# Substitutions in a nanobody against CD59

The target is CD59 glycoprotein isoform X1 from Notolabrus celidotus.

Target sequence: MSQTGLSEVFLLATAEKLTTEKTDWGKCSALDCHRCVSKKAGGPCELTVETCNPEKGACAAARFLRAPFGQYQKCMRLEDCEMLQTNSFININCCTEDMCNSF

Starting nanobody, numbered sequentially along the chain: QVQLAESGGGLVQPGGSLRLSCSASGGDGDPFRMGWYRQAPGKQRELVASIYSNGGGTTNYADSVKGRFTISRDNVEKRVYLEMNNLKPEDTAVYYCNALEFFDEYWGQGTQVTVSS

All structures here, and all effects of sequence changes on binding, come from computation and not from measurement.

## Phe102→Tyr

The substitution Phe102→Tyr in CDR3 is predicted to strengthen binding. Phenylalanine rests in a hydrophobic patch formed by target Phe64, Leu84, Phe89 and Ile90, and tyrosine keeps all of these partners. Elsewhere, binder Asn54 comes to lie against target Met83. The patch evidently accommodates either ring, but the contacts do not show what the hydroxyl adds. Tyr102 enters the working design.

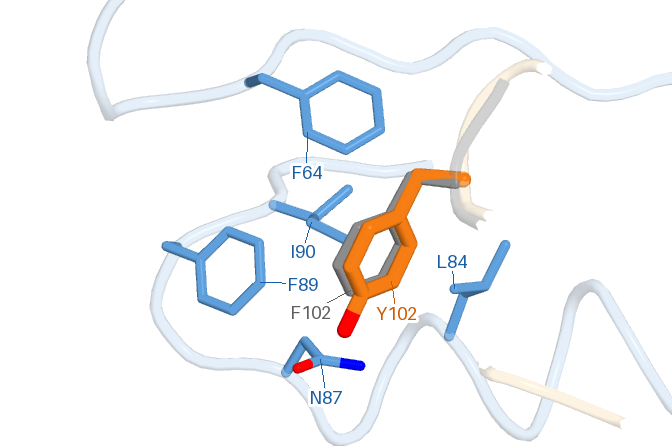
Phe102→Tyr, with the old side chain gray, the new one orange, and target Phe64, Leu84, Asn87, Phe89 and Ile90 blue. Throughout, dashed lines are the polar contacts of just the one model drawn; only those that persist from model to model count as bonds in the text.

## Tyr52→Phe

Tyr52→Phe, in CDR2, gives a far poorer predicted binder. Tyrosine lies against Asp80 and Met83 on a target helix and hydrogen-bonds to both the side chain and backbone of Asp80. The variant cannot be placed reliably on the target. Since only the hydroxyl is removed, its bonding to Asp80 probably helps position the nanobody. Tyr52 stays.

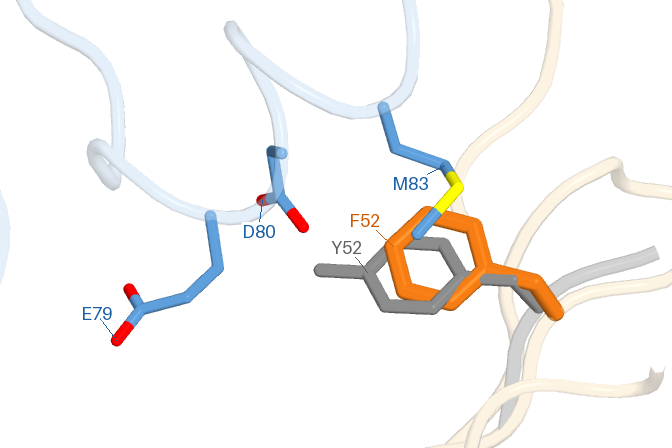
Tyr52→Phe laid onto the earlier pose, beside target Glu79, Asp80 and Met83.

## Leu100→Trp

With Leu100→Trp in CDR3, predicted binding weakens sharply. Leucine sits against target Asp80, whereas the tryptophan variant has no dependable binding geometry. A large, rigid indole may not fit beside this aspartate, which binder Arg33 and Tyr52 also need to reach. The substitution is dropped.

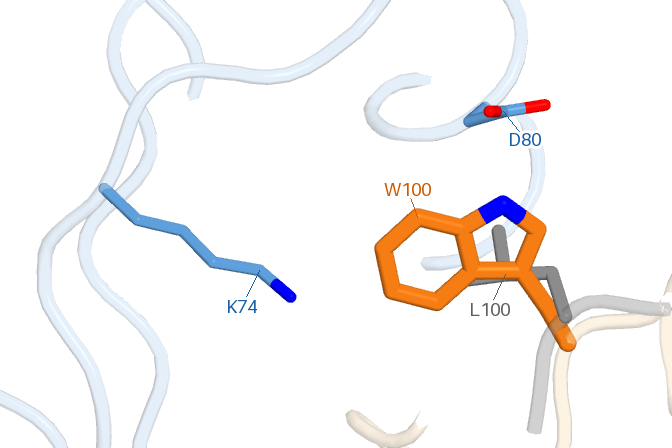
Leu100→Trp superimposed on the earlier pose, with target Lys74 and Asp80.

## Leu100→Val

Leu100→Val yields a better predicted binder. Where leucine pressed against target Asp80, the shorter valine only grazes Asp80 and Arg77. The backbone of binder Tyr102 gains a hydrogen bond to target Lys74, and binder Glu105 forms a salt bridge with target Lys56. In exchange, binder Asn54 and Thr58 ease away from target Met83, and Tyr102 from target Ile90.

Taken with the tryptophan result, this suggests that space is limited and that a compact side chain lets CDR3 settle more favorably. Val100 is carried forward.

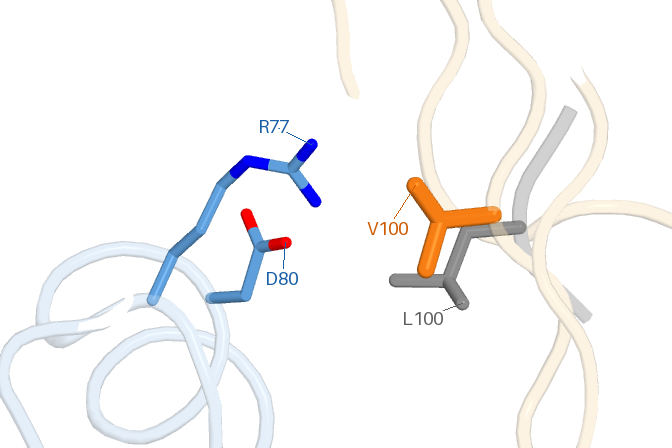
Leu100→Val near target Arg77 and Asp80.

## Phe32→Met

The CDR1 substitution Phe32→Met is predicted to weaken binding. Both side chains touch target Asp80 and Leu84. Binder Tyr102 recovers its contact with target Ile90 but loses its backbone bond to Lys74. With the partners of position 32 unchanged, the difference may lie in shape: a flat, rigid ring could cover the helix better than a flexible chain. The working design keeps Phe32.

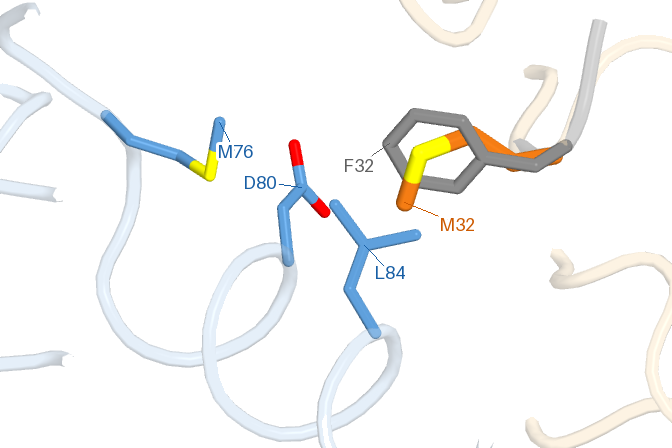
Phe32→Met with target Met76, Asp80 and Leu84.

## Asn54→Ser and Phe103→Lys

Combining Asn54→Ser in CDR2 with Phe103→Lys in CDR3 produces a much poorer predicted binder, whose position on the target is uncertain. Asn54 only skims target Met83 and Asn87, but Phe103 nestles among target Val37, Lys39, Phe64, Gly70 and Tyr72. Lysine would remove the ring from this largely nonpolar site and bring a positive charge near Lys39. It is the likelier cause, although this step cannot separate the two substitutions. Neither is kept.

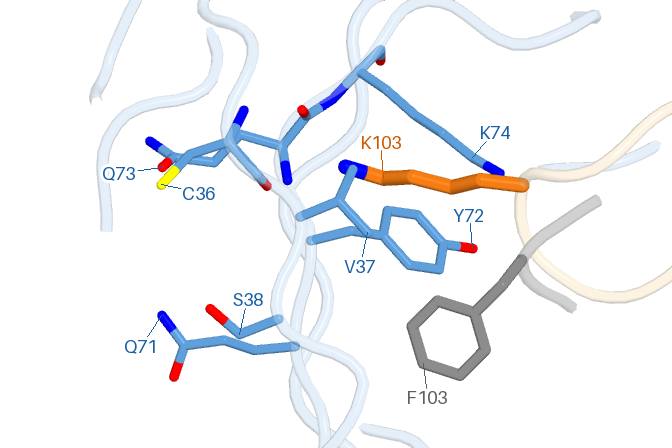
Phe103→Lys laid onto the earlier pose, with target residues including Val37, Ser38, Tyr72 and Lys74.

## Phe32→Met and Phe103→Asp

Phe32→Met together with Phe103→Asp greatly weakens predicted binding. No reliable complex emerges to show what becomes of the contacts of Phe32 with the target helix, or of Phe103 with its pocket. Met32 alone cost less and left the nanobody docked, which points to Asp103 for the further loss. Although target Lys39 is close, a small carboxylate is probably a poor replacement for a ring beside target Val37, Phe64 and Tyr72. Both phenylalanines remain.

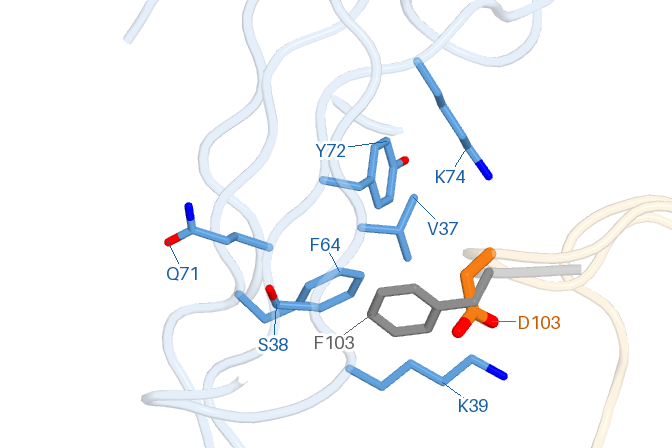
Phe103→Asp overlaid on the earlier pose, with target residues including Val37, Lys39, Phe64 and Tyr72.

## Phe32→Trp and Asp104→Trp

The variant carrying Phe32→Trp and Asp104→Trp is a far poorer predicted binder, and it finds no well-defined placement. In the working design, Phe32 covers target Asp80 and Leu84, while Asp104 in CDR3 forms a salt bridge with target Lys39. Tryptophan cannot supply that charge pairing at 104, and it may crowd the helix at 32. Either effect could be responsible, and the pair is set aside.

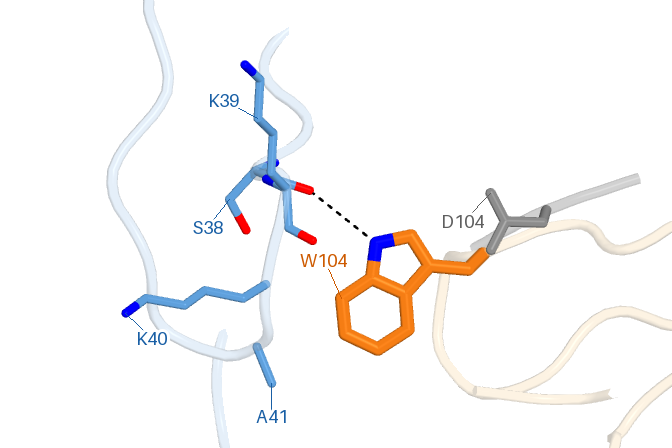
Asp104→Trp beside target Ser38, Lys39, Lys40 and Ala41.

## Tyr52→Phe and Gly55→Ser

Predicted binding weakens when Tyr52→Phe is paired with Gly55→Ser in CDR2. Phe52 lies against target Glu79, Asp80 and Met83 but lacks the hydrogen bond to Asp80. Gly55 brushed Met83, whereas serine has no stable partner. Binder Asn54 gains contact with Met83, the backbone of binder Phe103 bonds to target Lys74, and binder Tyr102 loses target Phe89.

The result again suggests that the hydroxyl at 52 matters. The loss is milder than with Phe52 alone, but Ser55 cannot be credited, because Val100 has also arrived since that step. Neither substitution is adopted.

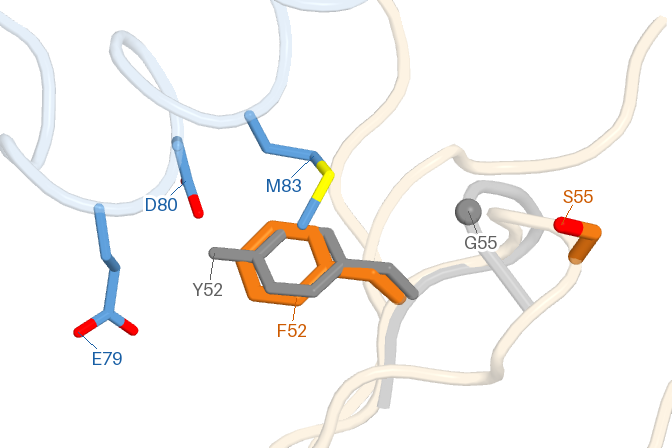
Tyr52→Phe and Gly55→Ser with target Glu79, Asp80 and Met83.

## Tyr52→Glu and Tyr102→Phe

Tyr52→Glu with Tyr102→Phe is predicted to weaken binding severely, leaving the docking unresolved. Tyr102 had been touching target Phe64, Leu84 and Phe89, a patch that phenylalanine also occupied in the starting design. Suspicion therefore falls mainly on Glu52, which replaces a hydrogen-bond donor to target Asp80 with a negative charge facing Asp80 and Glu79. Both tyrosines are retained.

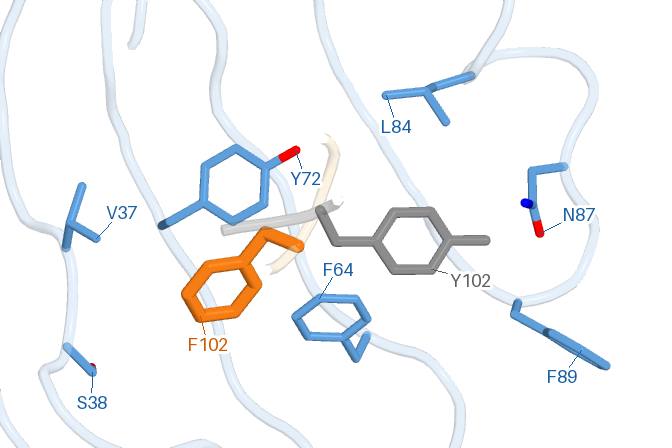
Tyr102→Phe among target residues including Phe64, Tyr72, Leu84 and Phe89.

## Asn98→Arg and Glu105→Arg

Two CDR3 substitutions, Asn98→Arg and Glu105→Arg, make a much poorer predicted binder. Asn98 lies at the fringe of target Arg77, and Glu105 forms salt bridges with target Lys56 and Arg77. The variant has no trustworthy bound arrangement. Charge repulsion is a plausible reason, since both arginines would face a basic surface, but their separate effects are unknown. The working design is unchanged.

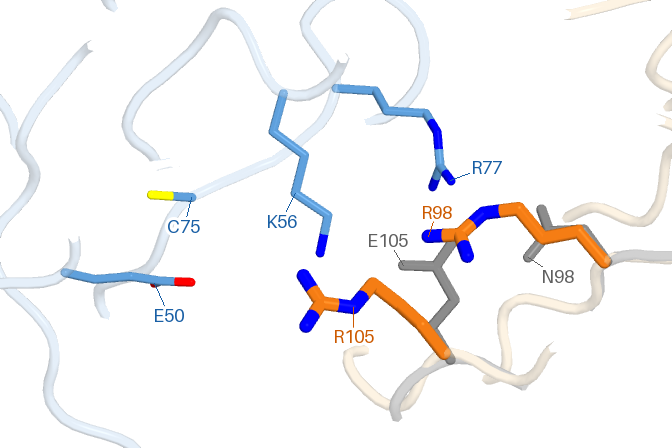
Asn98→Arg and Glu105→Arg laid onto the earlier pose, with target Glu50, Lys56, Cys75 and Arg77.

## Tyr52→Ile and Val100→His

Predicted binding falls steeply with Tyr52→Ile and Val100→His, and the nanobody's placement becomes uncertain. Isoleucine offers neither the ring that meets target Met83 nor the hydroxyl that bonds to Asp80. Histidine restores bulk where valine only lightly touches target Arg77 and Asp80. Both changes run against earlier trends at these positions, so either may contribute. Tyr52 and Val100 stay.

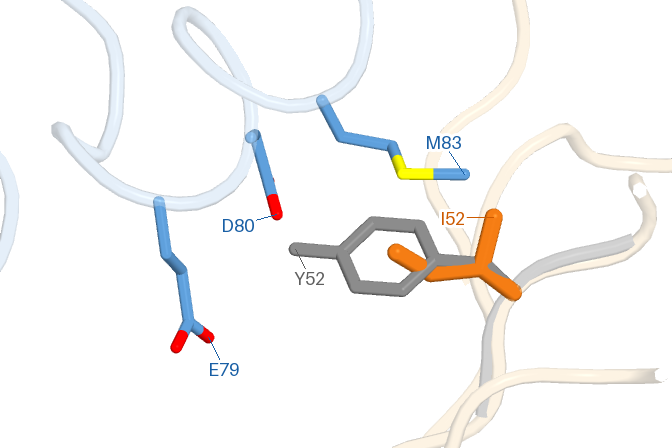
Tyr52→Ile superimposed on the earlier pose, beside target Glu79, Asp80 and Met83.

## Phe103→Trp

Phe103→Trp gives a poorer predicted binder. Tryptophan keeps the contacts with target Val37, Lys39, Phe64, Gly70 and Tyr72, and extends to Ser38 and Gln71. Binder Tyr102 also regains target Ile90, but loses its backbone bond to Lys74. Target Arg77 loses both its hydrogen bond with framework Tyr37 and its salt bridge with binder Glu105.

The larger ring seems to be accommodated by shifting the nanobody, so that a broader local contact costs polar interactions elsewhere. Phe103 is retained.

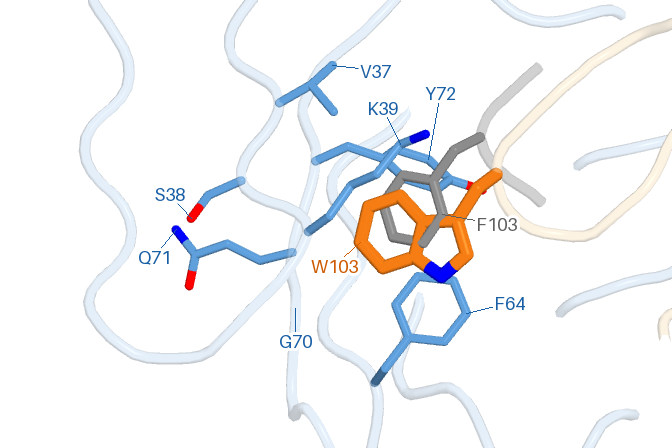
Phe103→Trp amid target Val37, Ser38, Lys39, Phe64, Gly70, Gln71 and Tyr72.

## Tyr102→Leu

Tyr102→Leu is predicted to weaken binding. Tyrosine spans target Phe64, Leu84 and Phe89 while its backbone bonds to Lys74. Leucine keeps only the contact with Phe64. Hydrophobicity alone appears insufficient here, since both aromatic residues reach across a patch that leucine leaves mostly uncovered. The working design keeps tyrosine.

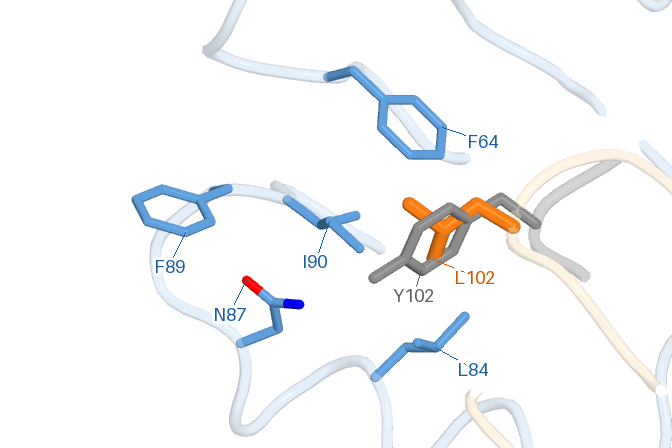
Tyr102→Leu with target Phe64, Leu84, Asn87, Phe89 and Ile90.

## Arg33→Asp

The CDR1 charge reversal Arg33→Asp results in a far poorer predicted binder, with no credible docked structure. Arginine forms salt bridges with target Glu79 and Asp80, despite lying against the like-charged target Arg77. Aspartate might seem a good partner for Arg77, but it is short and would face both acids. Pairing with those acids appears to outweigh the nearby repulsion, and Arg33 stays.

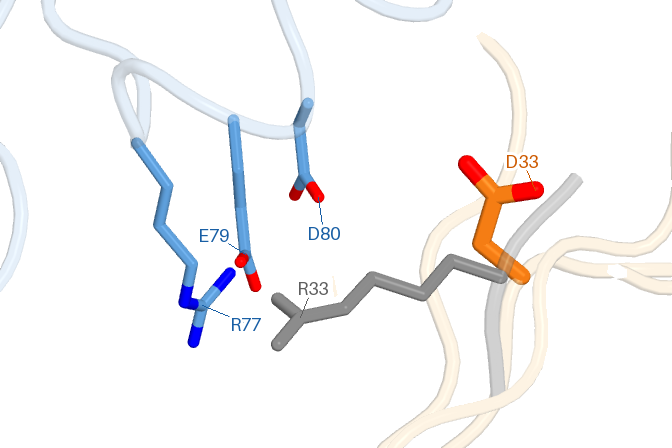
Arg33→Asp overlaid on the earlier pose, with target Arg77, Glu79 and Asp80.

## Pro31→Ile and Ser50→Ala

Pro31→Ile in CDR1 and Ser50→Ala in CDR2 are together predicted to strengthen binding. Position 31 has no lasting contact with the target before or after, and alanine gives up the faint contact of Ser50 with target Glu79. The gains lie elsewhere: binder Asp30 forms a salt bridge with target Arg66, binder Thr58 returns to target Met83, and binder Tyr102 again reaches target Ile90, though it loses its backbone bond to Lys74.

The effect is presumably indirect. Removing proline may free CDR1 to bring Asp30 toward Arg66, but neither substitution is examined alone. Both are carried forward.

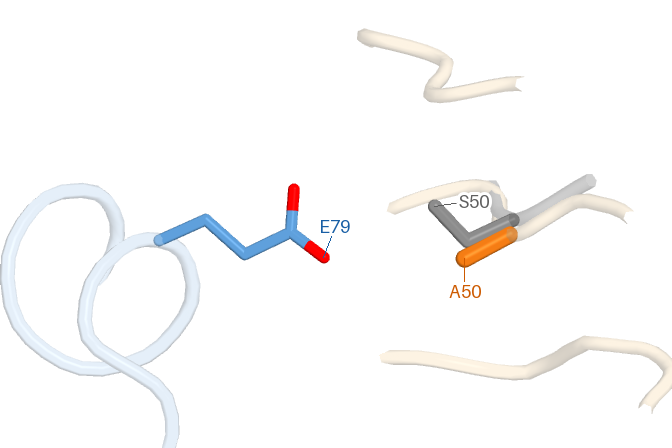
Ser50→Ala near target Glu79.

## The resulting design

The best design overall carries Pro31→Ile, Ser50→Ala, Leu100→Val and Phe102→Tyr. It is a far better predicted binder than the starting nanobody, and its interface is modelled with confidence.

Final sequence: QVQLAESGGGLVQPGGSLRLSCSASGGDGDIFRMGWYRQAPGKQRELVAAIYSNGGGTTNYADSVKGRFTISRDNVEKRVYLEMNNLKPEDTAVYYCNAVEYFDEYWGQGTQVTVSS

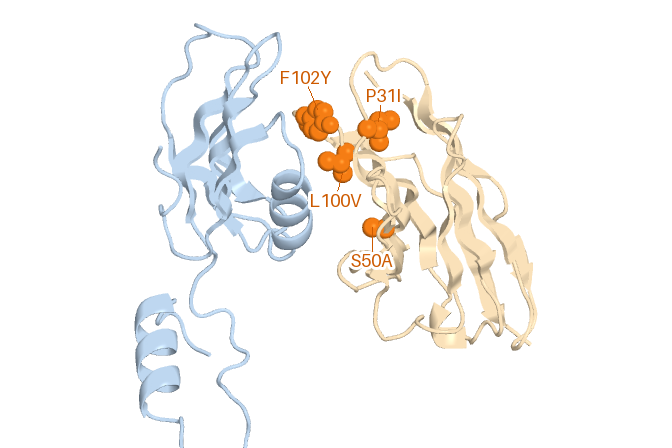
The final complex, with the target pale blue, the binder pale orange, and side chains that differ from the start as orange spheres.

## What this target asks of a binder

The predictions favor aromatic side chains of the appropriate size on the target's nonpolar surfaces. Binder Tyr102 spans target Phe64, Leu84, Phe89 and Ile90, and Phe103 fits beside target Val37, Phe64 and Tyr72. On the helix, binder Phe32 covers target Leu84 and Asp80. Leucine at 102, tryptophan at 103 and methionine at 32 all fare worse.

Around target Glu79 and Asp80, the predictions favor a positive charge and a hydrogen-bond donor, supplied by binder Arg33 and Tyr52, with a compact residue such as valine at 100. The target's basic residues are met by acids: binder Asp30 pairs with Arg66, Asp104 with Lys39, and Glu105 with Lys56 and Arg77. Framework Tyr37 and Asn60 add hydrogen bonds in the model, though neither is varied.

The clearest changes to avoid are removing the hydroxyl at 52, reversing the charge at 33 and adding bulk at 100. Charged residues at 103 and loss of the acids at 104 or 105 also look unfavorable, but that evidence comes only from paired substitutions.